Researcher: The target is a YlxR domain-containing protein: MSGRTQARACPERTCVGCRERAAKSDLLRVVAIGDECVSDPRGTLPGRGAYVHPAVVCLDQAVRRRAFPRALRSAGALDTEGLRKTLAAPAEATP

The starting minibinder is: EDAFLRGILSKYYKEFKALSKTLSFEQVMRRLMARIRPDVYRYLRREGVAKSEQRREARRLLRMLTSYFKEYYDVLQERFRASNNQ

Folding the sequences together gives this model.
Amino acid sequence: MSGRTQARACPERTCVGCRERAAKSDLLRVVAIGDECVSDPRGTLPGRGAYVHPAVVCLDQAVRRRAFPRALRSAGALDTEGLRKTLAAPAEATP
Amino acid sequence: EDAFLRGILSKYYKEFKALSKTLSFEQVMRRLMARIRPDVYRYLRREGVAKSEQRREARRLLRMLTSYFKEYYDVLQERFRASNNQ
């Protein structure tokens, strides 16, 4: 009885970088605002989201594969520079 | 309405980002609201909202937009700090 599975209530998403499934809470939601990818850590920005592990490795993989324009249904290239700076920062973003 | 709100964010995001480098959130919104507010009323008229309700609906939409821009402002401030500390 100790192995009782509790919740598969946590929704899962696929990281657009490494293509592995993970709990949505372990991934960073990204949305397009104009031609820019913007992190949405609170999940409150409107629009379609893409999910990526909050790690530069997964971001760089997603950029190489052009995963964000496809996942966010953008017609053109998206600027990921600001997102990269956020993920490379050593500070804890949460209060 | 979701598409409209996304459209406003997309229309103003470059200017919002540029101003946010040096101005407070309140200062940036004061500059942008002069243009955003007419856009909101134009949308409400296009959607057929009764004139007697337009002011109430505009305030509701403007509050939502302010919240979205505030979230984006906070993201931008973390980026600016991280960039400067790197």
């Amino acid at each position: 009885m100790s192995g009782r599975t509790q919740a598969r209530a946590c929704p899962e998403r696929t990281c657009v970088g490494c293509r592995e499934r993970a709990a949505k809470s372990d991934l960073l939601r990204v949305v397009a605002i104009g031609d820019e990818c913007v992190s949405d850590p609170r999940g409150t920005l409107p629009g379609r989201g893409a999910y990526v592990h909050p790690a530069v490795v997964c971001l760089d993989q997603a950029v190489r594969r052009r995963a964000f324009p496809r996942a966010l249904r953008s017609a053109g290239a998206l600027d990921t520079e600001g997102l990269r700076k956020t993920l490379a920062a050593p500070a804890e973003a949460t209060p | 309405e979701d598409a409209f709100l996304r459209g406003i964010l997309s229309k103003y995001y470059k200017e919002f980002k540029a101003l946010s480098k040096t101005l407070s959130f309140e200062q940036v919104m004061r500059r942008l609201m002069a243009r955003i507010r007419p856009d909101v009323y134009r949308y409400l008229r296009r959607e057929g909202v009764a004139k007697s309700e337009q002011r109430r609906e505009a305030r509701r939409l403007l509050r939502m937009l302010t919240s979205y821009f505030k979230e984006y402002y906070d993201v931008l401030q973390e980026r600016f700090r991280a960039s400067n500390n790197q």

Modeller: Every structure and every effect on binding described here is computed, not measured.

Researcher: The binder's Arg6, in helix 1, rests against target Pro46 and Gly47. Is predicted binding diminished in the Arg6 to His variant?

Modeller: No, it is enhanced, and this variant becomes the parent for further mutations. His6 keeps both contacts and hydrogen-bonds to the backbone of target Ala32. Binder Asp2 and Leu5 now meet target Pro46, and Asp2 bonds to the backbone of target Gly47. The shorter side chain probably lets the helix settle against this loop.

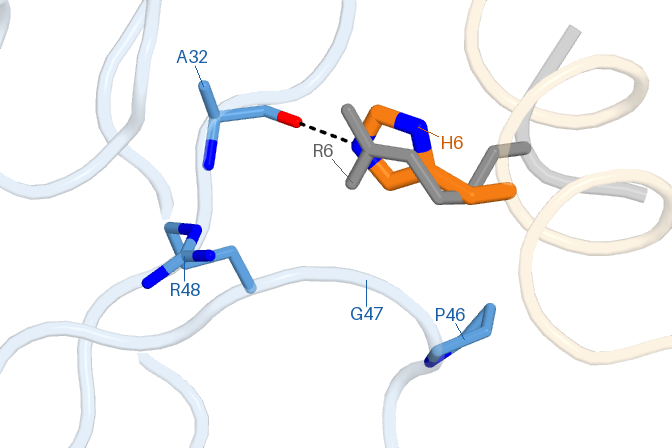
Arg6 to His, with the old side chain gray, the new one orange, and target Ala32, Pro46, Gly47 and Arg48 blue. Only one of the repeated predictions is pictured each time, with dashes for its possible hydrogen bonds; the text goes by what most predictions agree on, which may be fewer bonds.

Researcher: Binder His6 now bridges target Ala32 and that loop. Following His6 to Trp, how does binding compare with the parent's?

Modeller: It is predicted to be far worse. No reliable bound arrangement emerges, so I can only infer that the double ring is too large for the space.

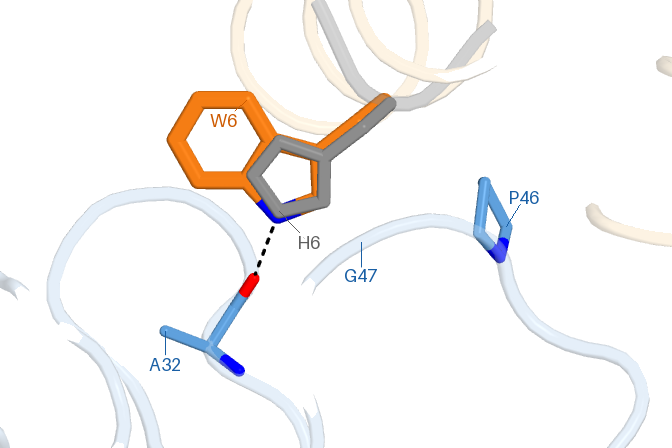
His6 to Trp, near target Ala32, Pro46 and Gly47.

Researcher: At the same bridging position, does His6 to Tyr raise, lower or preserve binding?

Modeller: It sharply lowers predicted binding, again with no dependable structure. Histidine stays, its small ring perhaps placing a hydrogen-bonding nitrogen where larger aromatics cannot fit.

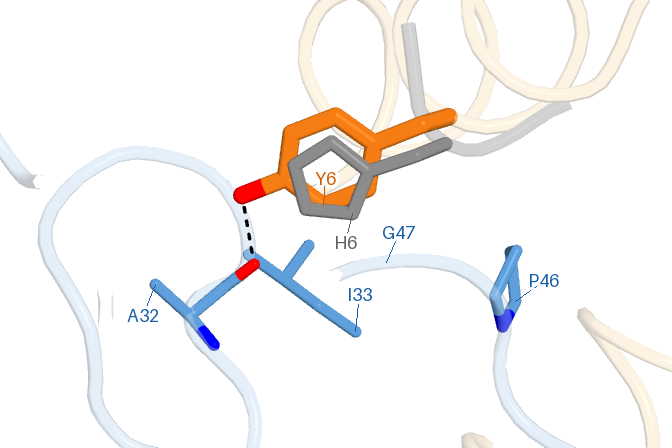
His6 to Tyr, near target Ala32, Ile33, Pro46 and Gly47.

Researcher: Binder Asp2 touches target Pro46 and bonds to the Gly47 backbone. Is binding diminished with Asp2 to Gln?

Modeller: Yes, greatly, in the prediction, and the binder's placement becomes uncertain. The backbone bond may depend on aspartate's short reach or its charge.

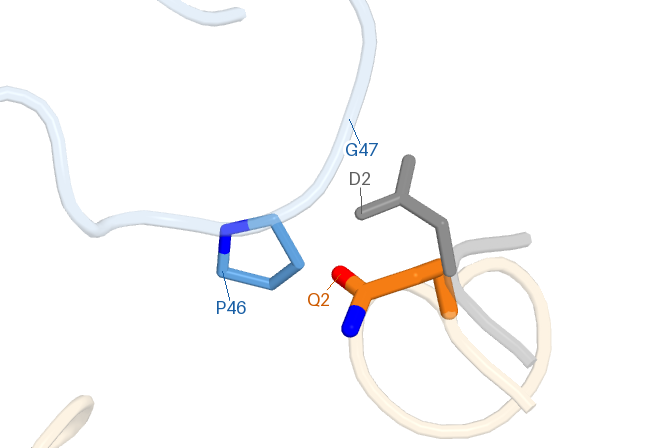
Asp2 to Gln, beside target Pro46 and Gly47.

Researcher: In helix 3, binder Arg79 forms a salt bridge with target Glu36, bonds to the Cys37 backbone and touches Gly82. How does Arg79 to Gln compare with the parent?

Modeller: It is predicted to bind far better and becomes the parent. Gln79 gives up the first two contacts, stays against target Gly82, and hydrogen-bonds to its backbone and to Thr86. Binder Tyr13 also gains contact with target Glu36. A neutral amide seems to suit this target helix well enough to outweigh the lost salt bridge.

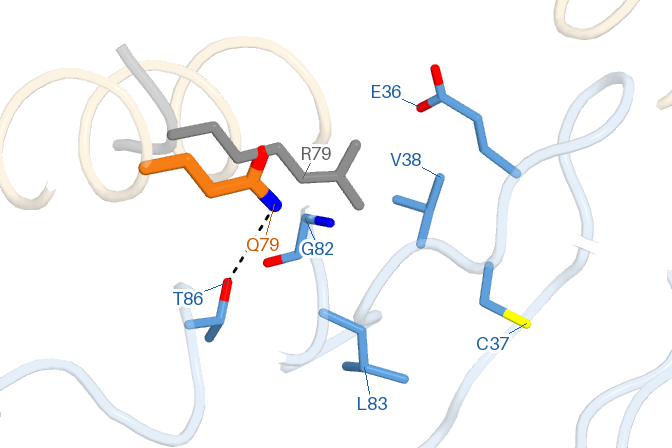
Arg79 to Gln, with target Glu36, Cys37, Gly82 and Thr86.

Researcher: Binder Leu9, in helix 1, lies against target Ile33 and Pro46. Does Leu9 to Asn raise, lower or preserve binding?

Modeller: It lowers computed binding substantially. Asn9 keeps only target Ile33, and binder Tyr13 loses target Gly34 and Asp35, though binder Tyr72 picks up target Leu45. A small polar group is probably a poor match for this hydrophobic patch.

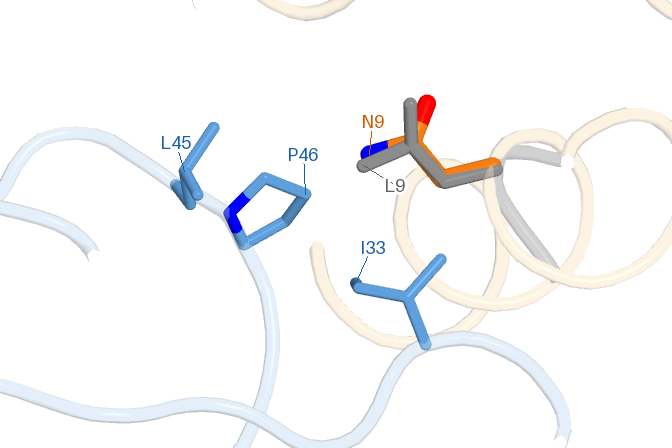
Leu9 to Asn, with target Ile33, Leu45 and Pro46.

Researcher: Back at binder Asp2, which holds target Pro46 and Gly47, is binding diminished by Asp2 to Leu?

Modeller: Yes, modelled binding falls steeply. Leu2 makes no lasting contact with the target. Together with the glutamine result, this suggests a need for a short, charged hydrogen-bond acceptor.

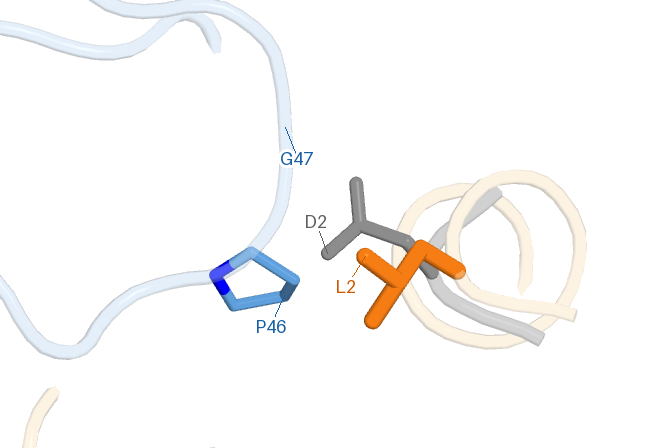
Asp2 to Leu, beside target Pro46 and Gly47.

Researcher: Binder Glu71, in helix 3, touches target Arg42 and Leu45 and bonds to Thr44, but sits near the like-charged Asp40. After Glu71 to Gly, how does the binder compare?

Modeller: It is expected to bind far worse than the parent, and no trustworthy complex emerges. Glycine removes the side chain's contacts and may loosen the helix, apparently outweighing any relief from repulsion.

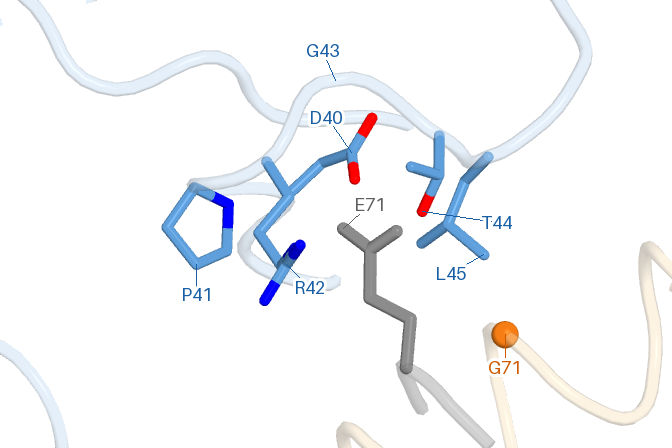
Glu71 to Gly, by the target loop from Asp40 through Leu45.

Researcher: Binder Ser10, in helix 1, hydrogen-bonds to the backbone of target Gly34. Does Ser10 to Glu raise, lower or preserve binding?

Modeller: It lowers predicted binding. Glu10 keeps that bond and adds packing against target Ile33 and Gly34, so the contacts do not explain the loss.

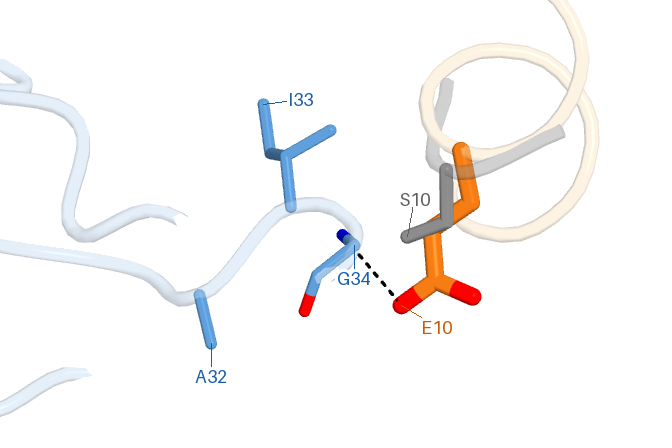
Ser10 to Glu, near target Ala32, Ile33 and Gly34.

Researcher: Binder Tyr72, in helix 3, leans on target Val38. Is binding diminished in the Tyr72 to Ile variant?

Modeller: No, predicted binding is enhanced, and this becomes the parent. Ile72 meets target Leu45 instead. Binder Tyr13 leaves target Gly34 and Asp35, covers Val38 and hydrogen-bonds to Glu36. The smaller hydrophobic residue may make room for that rearrangement.

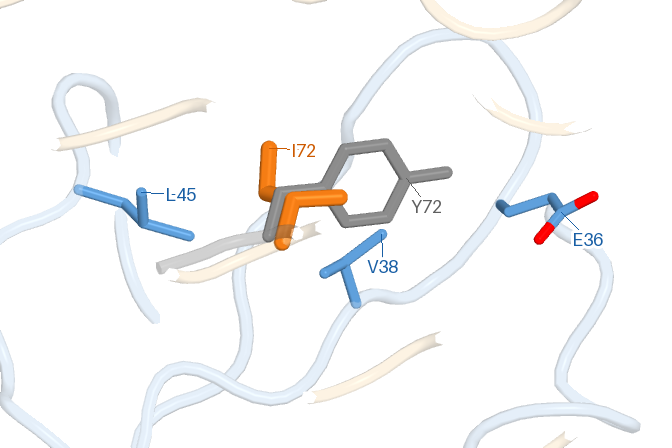
Tyr72 to Ile, with target Glu36, Val38 and Leu45.

Researcher: Binder Gln79 bonds to target Gly82 and Thr86. Following Gln79 to Asn, how does the binder compare with the parent?

Modeller: It is predicted to bind comparably, so glutamine stays. Asn79 keeps both hydrogen bonds while its packing shifts from target Gly82 to Lys85. The amide seems to matter more than its exact reach.

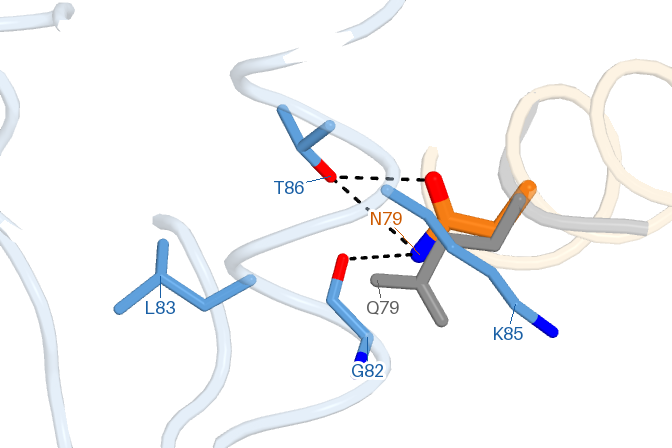
Gln79 to Asn, with target Gly82, Lys85 and Thr86.

Researcher: Binder Leu5, in helix 1, touches target Pro46. Does Leu5 to Ala raise, lower or preserve binding?

Modeller: It preserves computed binding, and the parent is unchanged. Alanine still reaches the proline, suggesting that leucine's extra bulk adds little.

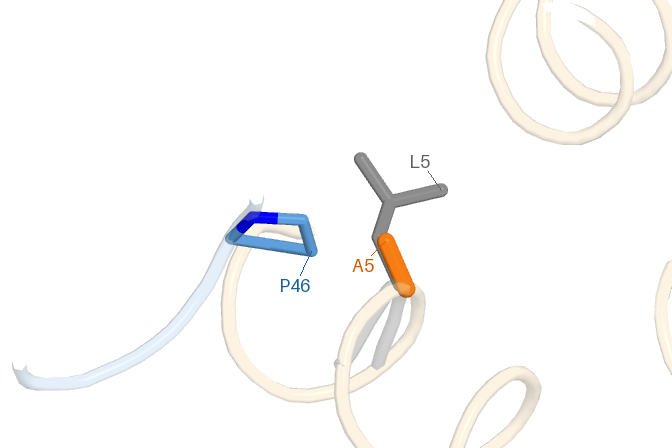
Leu5 to Ala, beside target Pro46.

Researcher: Binder Tyr68, in helix 3, lies across target Leu45 and Pro46. Is binding diminished with Tyr68 to His?

Modeller: No, it is predicted to be about the same, and tyrosine is retained. His68 touches the same pair, so a smaller ring appears sufficient.

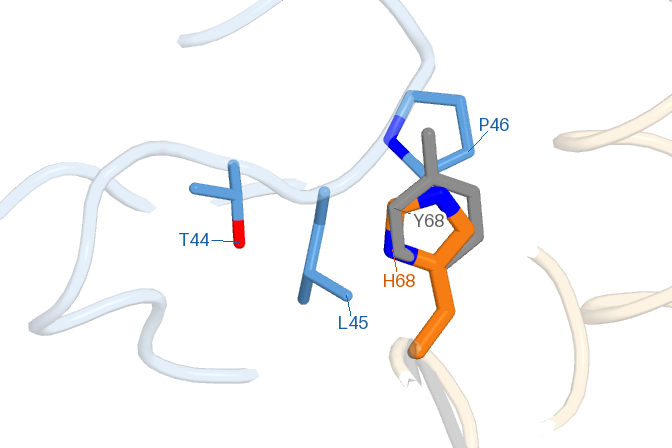
Tyr68 to His, near target Thr44, Leu45 and Pro46.

Researcher: Returning to binder Leu5 against target Pro46, how does Leu5 to Ile compare with the parent?

Modeller: It is modelled to bind worse. The proline contact persists, so the contacts offer no explanation. Since alanine is tolerated, isoleucine's branching next to the backbone may sit awkwardly in this stretch of helix.

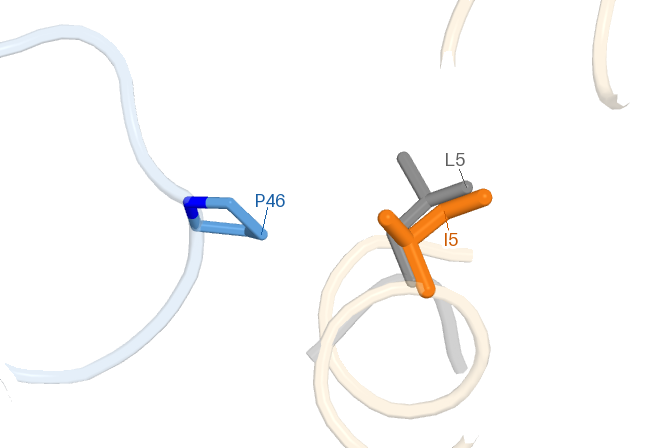
Leu5 to Ile, beside target Pro46.

Researcher: With binder Tyr68 still on target Leu45 and Pro46, does Tyr68 to Phe raise, lower or preserve binding?

Modeller: It preserves predicted binding and is not carried forward. Phe68 keeps both contacts, and binder Glu71 gains one with target Leu45. The hydroxyl looks dispensable.

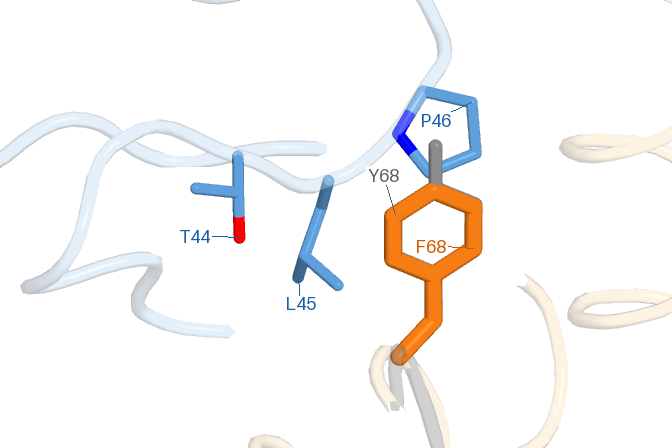
Tyr68 to Phe, near target Thr44, Leu45 and Pro46.

Researcher: Binder Glu71 now forms a salt bridge with target Arg42 and bonds to Thr44, still close to Asp40. Is binding diminished with Glu71 to Gln?

Modeller: No, expected binding is about level, and glutamate stays. Gln71 touches target Arg42 and keeps the Thr44 bond. Losing both the salt bridge and the repulsion may roughly cancel out.

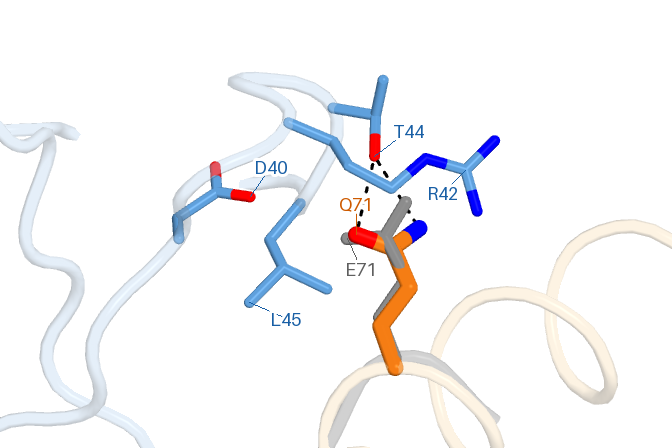
Glu71 to Gln, with target Asp40, Arg42, Thr44 and Leu45.

Researcher: Which design is best overall?

Modeller: The one combining Arg6 to His, Arg79 to Gln and Tyr72 to Ile, which is predicted to bind far better than the start: EDAFLHGILSKYYKEFKALSKTLSFEQVMRRLMARIRPDVYRYLRREGVAKSEQRREARRLLRMLTSYFKEIYDVLQEQFRASNNQ

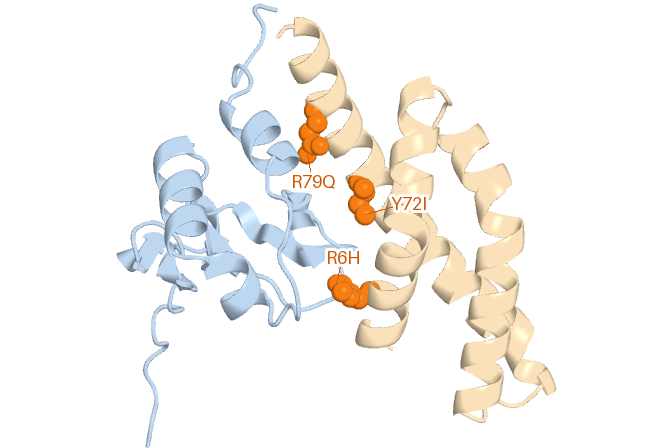
The whole final complex, with the target pale blue, the binder pale orange and the changed side chains as orange spheres.

Researcher: What does this target want from a binder?

Modeller: The predictions favor covering target Ile33, Val38, Leu45 and Pro46 with nonpolar surface. On the binder, that means leucine at 9, tyrosine at 13, a ring at 68 and a compact hydrophobic residue at 72, with leucine or alanine at 5.

Around that patch they favor well-placed hydrogen bonds. Binder Asp2, His6 and Ser10 engage the target backbone at Gly47, Ala32 and Gly34, respectively. Glutamate or glutamine at binder position 71 reaches target Thr44, and an amide at 79 holds target Gly82 and Thr86.

In the binder, they disfavor large aromatics at 6, glutamine or leucine at 2, asparagine at 9 and glycine at 71, all strongly. Arginine is also a poorer choice at 6 and especially at 79, as are glutamate at 10 and isoleucine at 5.